# Minibinder design against an archaeal fumarylacetoacetase-like protein

The target is a fumarylacetoacetase-like C-terminal domain-containing protein from Archaea.

Target sequence: MSLSWAVFRNYEGHAKEILGDVTDYPRFFLMPPSAIIEADSTGKNDVKLLAPDEHIDFEVEMVIRLGQDLLPEKMCVGIDTTNRTRQTLAKKEGWPWLEGKGFKGSGVLGTWTNWDSRPVEIGLIQNGQIKQQDSTKKMVHSVEKLLFHLKNWYDITPGDYLWTGTPEGVGPMKLGDSIECWMNNEDGEKISSLFATCV

Starting binder sequence: RVFTEEEKEKIYQAMEDYLEVIAKAKDKLLNLLAMLDVLEDDYGVEFSEEDVEVFSDILENEGLDELLEALKEKVNQ

The predicted pose of the binder on its target:
């Protein structure tokens, strides 16, 4: 059973925060195994909008799958689908974020490629318009740092996923939207793809 | 904070996109708060508690066009 460990806010240029963060170390939330949907071999993997009349956002991320040695084995582009209506309520009430982040099909994965520690570019196109595009070198915490903190406090297991955060440019999705995500290596070659329709 | 013209264009587009969500929402106030949360967290806009009260009043007593104008004024300062 593979858990998803998702980092809270990991790209430069984040909005104003309360300096109530006592430390600069990464903080995580979970997505259960039931939230994750794998793409087919062509990268097709639809986003299911369970409550399409609510505010549901895309968040493109680099996703890492851990190998038997608890080190990165595979990576892909993914969508951390977020129900903002429910997340915002949970933030206001001090409730867990599970309704906004861990619902059925919220973790939408693209095609897997072998892990390479070098930076990659990830991006998202909504209905032909680029909405997110950035390099993983903009991450505040590196993959190595994320794994260090996970191993120090939690029991991670082989096959778990690490969701490494989203760059700027999040926005809402609606029924019928066409979403395309990509991951390019440093040479500009596409190494992971995701093609979704919002249903 | 002072936004570049490119940043303003992105913020305005996000405002318009989220207002379409609010227009359809059953709980418009909750979805207003969700939009403001995203604009702060992901677009760098700052809102005071007084701003939120003003936006809530506009949403309840005026309309989405007036709300968009008020939101844009906050970014153009």
């Amino acid at each position: 059973m593979s858990l998803s460990w998702a980092v809270f806010r990991n790209y430069e240029g984040h909005a104003k925060e309360i300096l109530g963060d006592v430390t600069d170390y990464p903080r995580f939330f979970l997505m259960p195994p039931s939230a994750i949907i794998e793409a087919d071999s062509t990268g097709k993997n639809d986003v299911k909008l369970l409550a399409p009349d609510e505010h549901i956002d895309f968040e493109v991320e680099m996703v890492i799958r851990l190998g038997q040695d608890l080190l990165p084995e595979k990576m892909c582009v993914g969508i951390d689908t977020t129900n903002r209506t429910r997340q915002t309520l949970a933030k206001k009430e001090g409730w867990p974020w599970l309704e906004g982040k861990g619902f059925k099909g919220s973790g939408v994965l693209g095609t897997w490629t072998n892990w390479d520690s070098r930076p990659v570019e990830i991006g998202l196109i909504q209905n032909g318009q680029i909405k997110q595009q950035d390099s993983t070198k903009k991450m505040v915490h590196s993959v190595e740092k994320l794994l260090f903190h996970l191993k120090n406090w939690y029991d991670i297991t082989p096959g778990d996923y690490l969701w490494t955060g989203t760059p700027e440019g999040v926005g809402p999705m609606k029924l019928g939207d066409s979403i395309e995500c990509w991951m390019n290596n440093e040479d500009g070659e596409k190494i992971s793809s995701l093609f979704a329709t919002c249903v | 904070r002072v936004f570049t013209e490119e940043e303003k264009e992105k913020i305005y587009q996000a405002m318009e996109d989220y207002l379409e969500v609010i227009a359809k929402a059953k709980d418009k106030l909750l979805n207003l708060l969700a939009m403001l949360d995203v604009l702060e967290d992901d677009y760098g806009v700052e809102f005071s508690e007084e701003d939120v009260e003003v936006f809530s009043d506009i949403l309840e007593n005026e309309g989405l066009d007036e709300l968009l104008e008020a939101l844009k004024e906050k970014v153009n300062q």

All structures and binding outcomes here come from computation, not from experiment.

## The second helix's acidic residues and the tyrosines

Trial 1 makes V2K and D41E in the starting design, which serves as the template, and predicted binding is greatly reduced. Binder Asp41, in the second helix, forms salt bridges with target Arg9 and Lys91, while the binder's loop residue Val2 has no lasting contact. The variant cannot be placed reliably on the target. Glutamate keeps the negative charge but extends its reach, and lysine adds a positive charge; the trial cannot tell which matters.

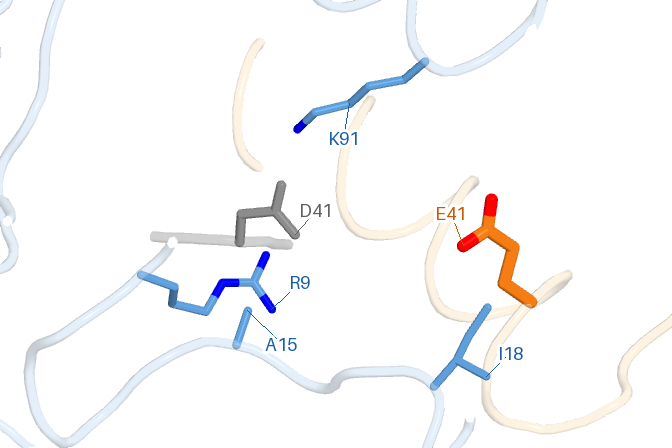
D41E overlaid on the template's pose, with the old side chain gray, the new one orange, and target Arg9, Ala15, Ile18 and Lys91 blue. The close-ups each come from a single predicted structure, whose polar contacts are dashed; a bond that most other predictions lack is treated as absent in the text.

Trial 2, K10Q with Y18N, gives a much poorer predicted binder. In the binder's first helix, Lys10 only grazes target Glu168, but Tyr18 lies against target His55, Asp57, Gly171 and Pro172 and hydrogen bonds to Asp57 and the Val170 backbone. The variant's binding position is uncertain. Losing the tyrosine is the likelier cause, since asparagine is too small to cover the same surface.

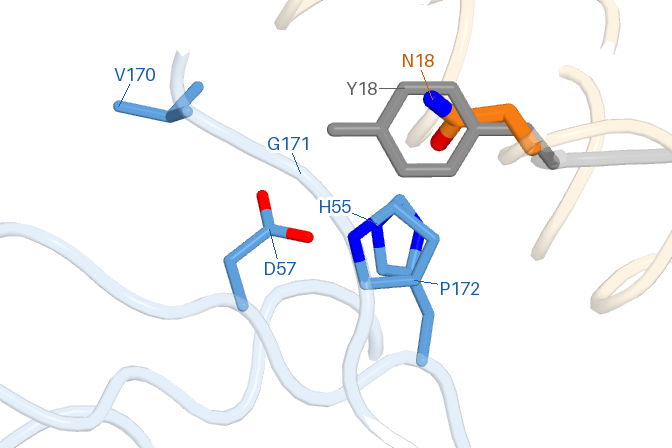
Y18N among target His55, Asp57, Val170, Gly171 and Pro172.

With E40F and Y43F in trial 3, predicted binding is reduced. Binder Glu40, in the second helix, only brushes target Ala15 and Lys16, and its replacement gains a nonpolar contact with target Leu19. Nearby, binder Tyr43 rests on target Gly169 and hydrogen bonds to the Val170 backbone, whereas Phe43, lacking the hydroxyl, holds no steady contact. Binder Asp42 picks up contacts with that target loop, but binder Tyr18 loses target Asp57 and binder Ala34 loses target His55. The tyrosine hydroxyl may help keep the helices seated.

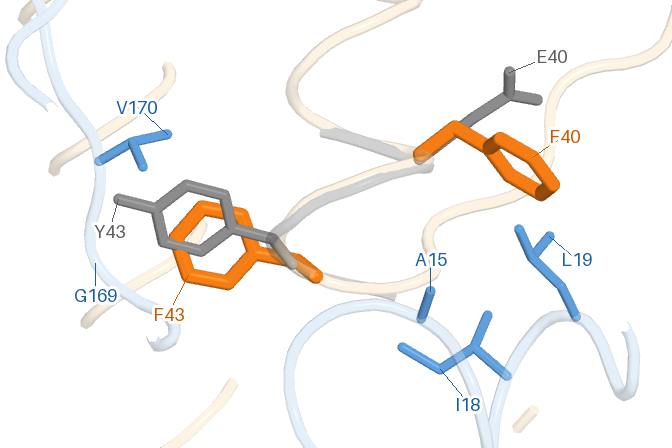
Y43F and E40F with target Ala15, Leu19, Gly169 and Val170.

Trial 4 combines Y18E and A34L, and predicted binding is sharply reduced. The binder trades the Tyr18 ring for a negative charge beside target Asp57. Binder Ala34, which fits against target His55 and Arg84 from the second helix, becomes much bulkier. Repulsion and crowding are both plausible, but there is no dependable pose in which to check them.

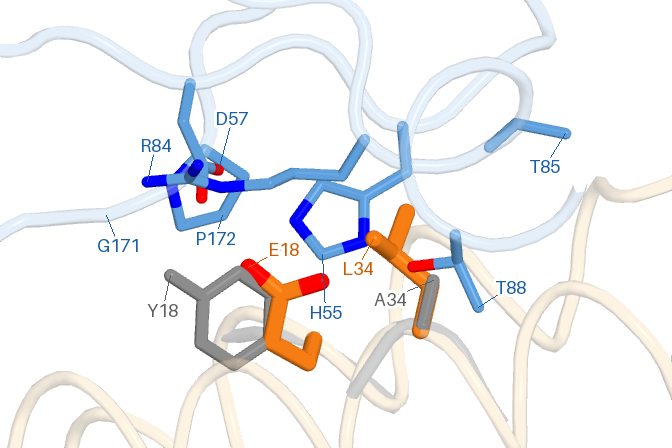
Y18E and A34L overlaid on the template's pose, near target His55, Asp57, Arg84 and Pro172.

M35N and G44L make trial 5 a far poorer predicted binder. Binder Met35, in the second helix, hardly meets target His55, and binder Gly44, in the following loop, hardly meets target Ala15. These faint contacts do not explain the result, and the variant has no reliable placement. Removing a hydrophobic residue or a flexible glycine might disturb the binder's own fold.

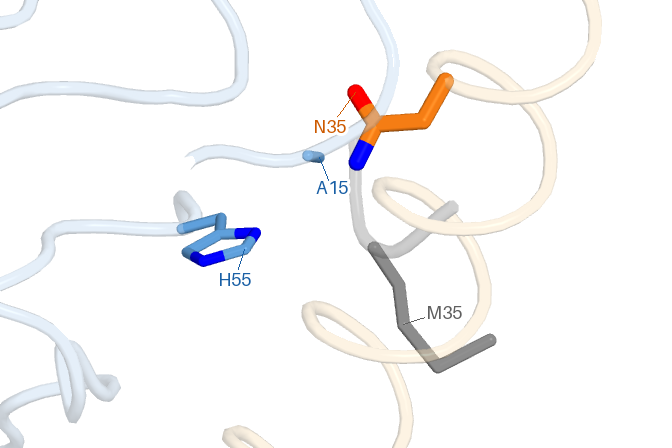
M35N overlaid on the template's pose, with target Ala15 and His55.

Trial 6 introduces E40Q and Y43Q, and predicted binding is greatly reduced. Binder Glu40, at the margin of the site, loses its charge, and Tyr43 loses the ring and hydroxyl that meet target Gly169 and Val170. No trustworthy complex emerges. The milder loss in trial 3 suggests that the ring has value of its own, although position 40 also differs.

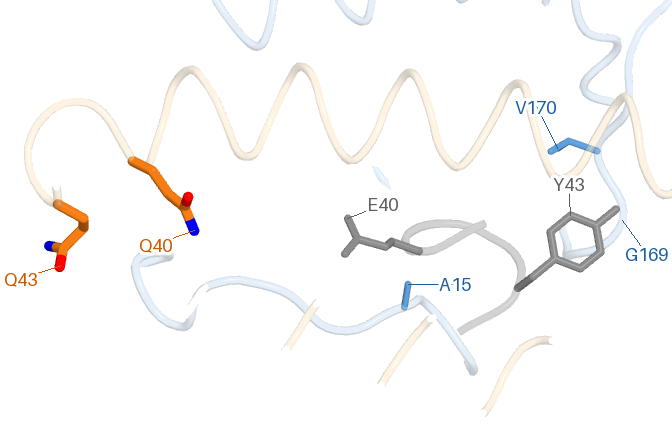
Y43Q and E40Q overlaid on the template's pose, beside target Ala15, Gly169 and Val170.

## Contacts with target Lys131 and the Arg84 to Lys91 stretch

Trial 7, D17I with A25G, yields a poorer predicted binder. In the first helix, binder Asp17 pairs with target Lys131 and leans on Pro172; isoleucine keeps only the proline contact. The binder's loop position 25 just skims target Asp53 before and after. The lost salt bridge is the simplest explanation, though glycine could also loosen the loop.

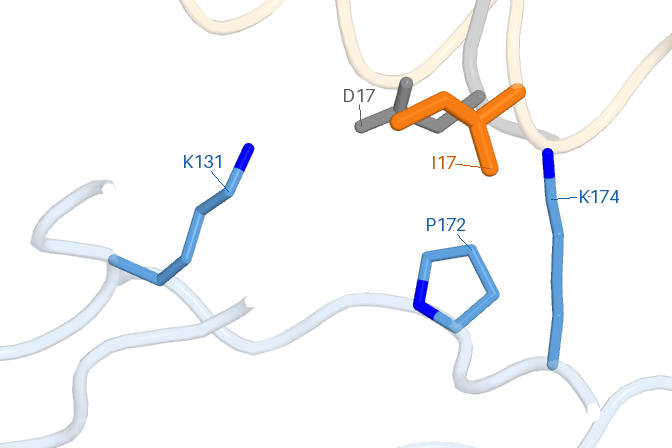
D17I with target Lys131, Pro172 and Lys174.

After N31H and G44W in trial 8, predicted binding is strongly reduced. Binder Asn31, in the second helix, hydrogen bonds to target Thr85, while binder Gly44 only approaches target Ala15. The new contacts are unknown because the variant docks uncertainly. Histidine may not reproduce the amide's geometry, and tryptophan may strain the loop, as leucine may have done in trial 5.

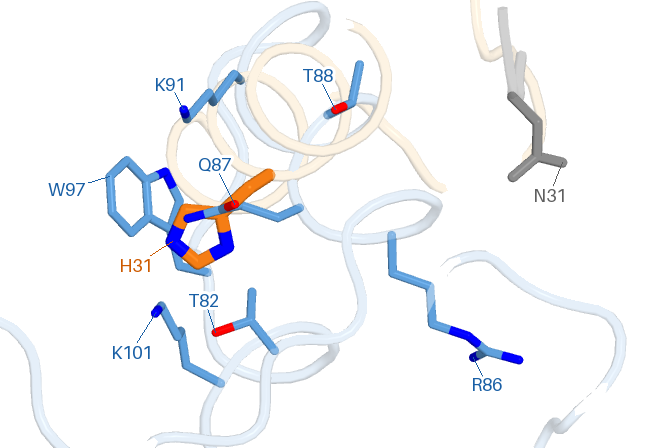
N31H overlaid on the template's pose, with target Thr82, Arg86, Gln87, Thr88 and Lys91.

Trial 9 makes D37W and D41Y, and the result is a poorer predicted binder. Both aspartates of the binder pair with target Lys91, and Asp41 also pairs with target Arg9. Neutral aromatic rings cannot form those salt bridges, which probably accounts for the loss, although the variant's pose is too doubtful to show what the rings do.

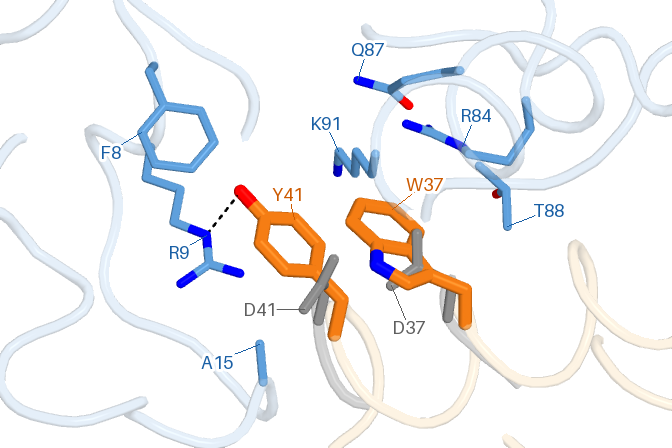
D37W and D41Y with target Arg9, Arg84, Thr88 and Lys91.

In trial 10, A25K and N31T leave predicted binding reduced. Binder Lys25 reaches farther than alanine, lying against target Asp53 and Glu54 and hydrogen bonding to their backbone. Binder Thr31, however, loses the bond to target Thr85 and only grazes His55, which binder Ala34 also lets go. The shorter, branched threonine seems to cost more than the lysine adds.

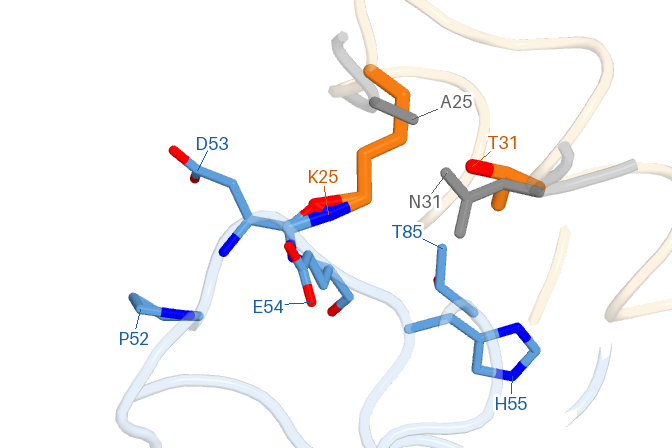
A25K and N31T near target Asp53, Glu54, His55 and Thr85.

Trial 11 pairs V38S with D41I and is a much poorer predicted binder. In the second helix, binder Val38 sits against target Arg84, and serine offers less nonpolar surface. Isoleucine cannot replace the charge pairing of binder Asp41 with target Arg9 and Lys91. Either loss could explain why the variant finds no convincing position.

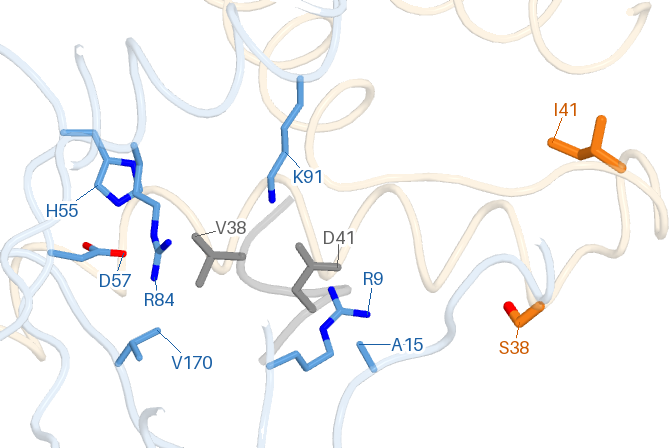
D41I and V38S overlaid on the template's pose, with target Arg9, Arg84, Lys91 and Val170.

With A34N and D41I, trial 12 also shows greatly reduced predicted binding. The same salt bridges are removed, and a larger, polar residue replaces binder Ala34 against target His55 and Arg84. Again the pose is unreliable. The shared D41I points to the acid as important, but it is never tested alone.

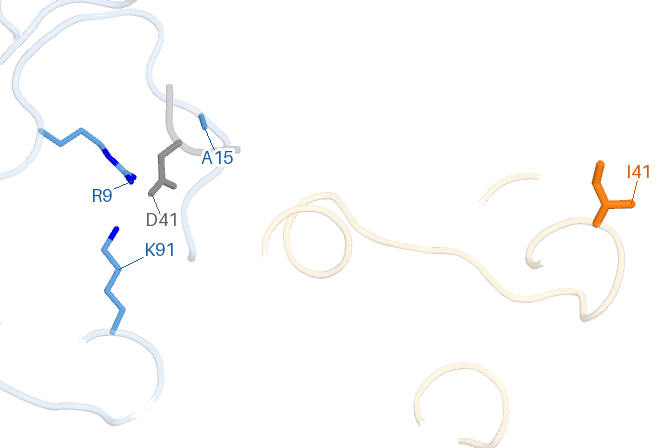
D41I overlaid on the template's pose, beside target Arg9, Ala15 and Lys91.

## The surfaces around target His14 and His55

Trial 13 makes A25S and D42Y, and predicted binding is greatly improved. Binder Asp42, in the second helix, touches only target Val170, whereas tyrosine also lies against target His14 and Arg84. Binder Ser25, like alanine, barely reaches target Asp53. Elsewhere, binder Glu20 gains contact with target Lys174, and binder Asn31 gains a hydrogen bond to the target's Asp53 backbone. The ring plausibly fills space that aspartate leaves empty, though its effect is not separated from the serine's. Both mutations are carried forward in the new template.

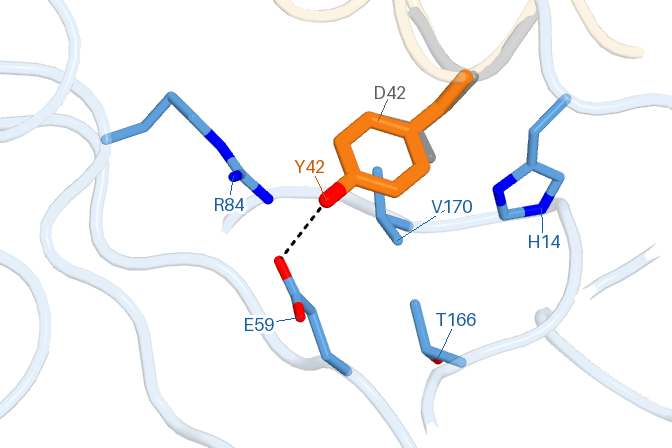
D42Y among target His14, Glu59, Arg84, Thr166 and Val170.

Trial 14 adds I22W and N31V, producing a far poorer predicted binder than this template. Binder Ile22, in the first helix, rests on target His55. Binder Asn31 now hydrogen bonds to target Thr85, to the Asp53 backbone and, through its own backbone, to His55. Neither replacement keeps a steady contact, and binder Tyr18 and Tyr42 lose target Gly171 and Arg84, respectively. Valine has no polar side-chain group, and tryptophan is probably too large for the space.

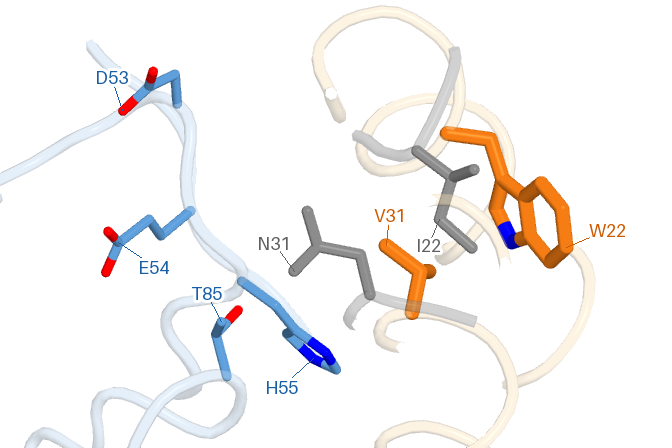
N31V and I22W with target Asp53, Glu54, His55 and Thr85.

Under N31L and D37H in trial 15, predicted binding is sharply reduced. Binder Leu31 still touches target His55 and Thr85 but makes none of the asparagine's hydrogen bonds. Binder Asp37 hydrogen bonds to target Thr88 and pairs with Lys91, which histidine only brushes. Neighboring contacts shift too: binder Tyr18 gains a bond to the target's Val170 backbone, while binder Glu20 and Ile22 lose their packing. Nonpolar contact appears to be a poor substitute for polar pairing here.

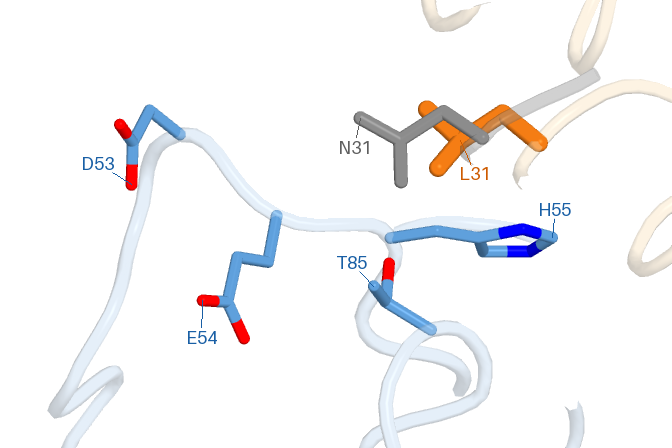
N31L beside target Asp53, Glu54, His55 and Thr85.

Trial 16, K10H with V21M, is a poorer predicted binder. In this template binder Lys10 forms a salt bridge with target Glu168, which the shorter, mostly neutral histidine scarcely touches. Farther along the first helix, binder Met21 meets target His55 and Pro172 as valine does. Binder Tyr18 gains hydrogen bonds to the target backbone, but binder Glu20, Ile22 and Asn31 lose contacts with target Lys174, His55 and Asp53, respectively. The lost charge pair, the extra bulk or both may be responsible.

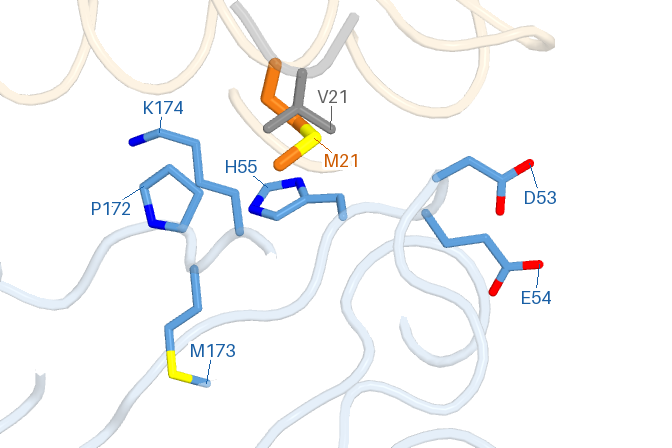
V21M with target His55, Pro172, Met173 and Lys174.

Trial 17 makes I22T and D41E, and predicted binding is improved. Binder Thr22 hydrogen bonds to target His55, where isoleucine only makes nonpolar contact. Binder Glu41 keeps the salt bridge to target Arg9, gives up Lys91, and both touches and hydrogen bonds to target His14. Either mutation may supply the gain. D41E also appears in trial 1, so its effect may depend on context, such as the neighboring Tyr42, or the accompanying mutations may decide both outcomes. I22T and D41E are both kept.

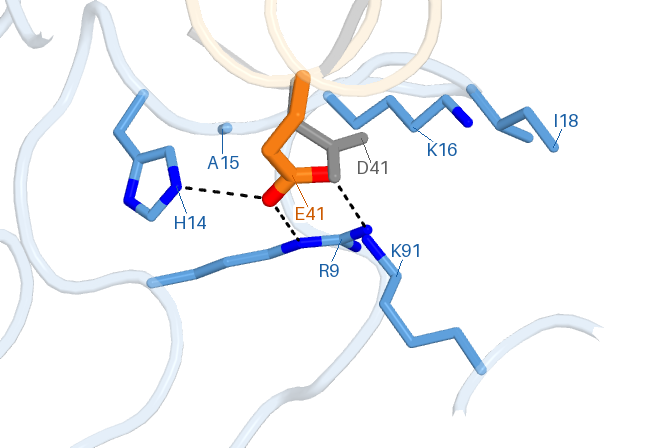
D41E with target Arg9, His14, Lys16 and Lys91.

## The whole interface

The best design is that of trial 17. It carries I22T, A25S, D41E and D42Y, has a confidently modelled interface, and is a far better predicted binder than the start.

Final binder sequence: RVFTEEEKEKIYQAMEDYLEVTAKSKDKLLNLLAMLDVLEEYYGVEFSEEDVEVFSDILENEGLDELLEALKEKVNQ

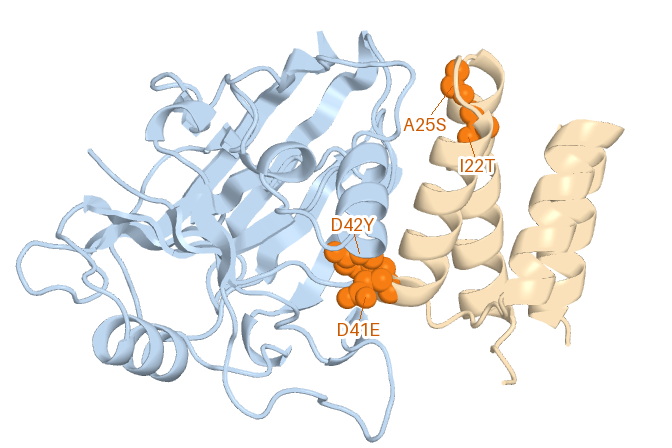
The final complex, with the target pale blue, the binder pale orange and the side chains changed from the start as orange spheres.

Because every trial changes two residues, preferences at single positions are inferences. The predictions favor binder tyrosines around the target's Gly169 to Pro172 loop. Tyr18 spans from that loop to target His55 and Asp57, and Tyr43 bonds to the target's Val170 backbone. Tyr42 lies against target His14 and Val170 and, in the final model, hydrogen bonds to target Glu59.

Around these rings, the predictions favor polar and charged partners. Binder Asn31 links target Asp53, His55 and Thr85, with threonine at position 22 and serine at 25 nearby. Binder Asp17, Asp37 and Glu41 pair with target Lys131, Lys91 and Arg9, respectively, and binder Lys10 pairs with target Glu168. Compact nonpolar residues suit binder positions 21, 34 and 38.

The predictions disfavor replacing binder Tyr18, Tyr43 or Asn31, neutralizing the paired charges, or adding bulk at positions 21, 22 and 34. Binder Met35 and Gly44 are also best left alone: they hardly touch the target in the starting model, yet every variant that changes either is a much poorer predicted binder.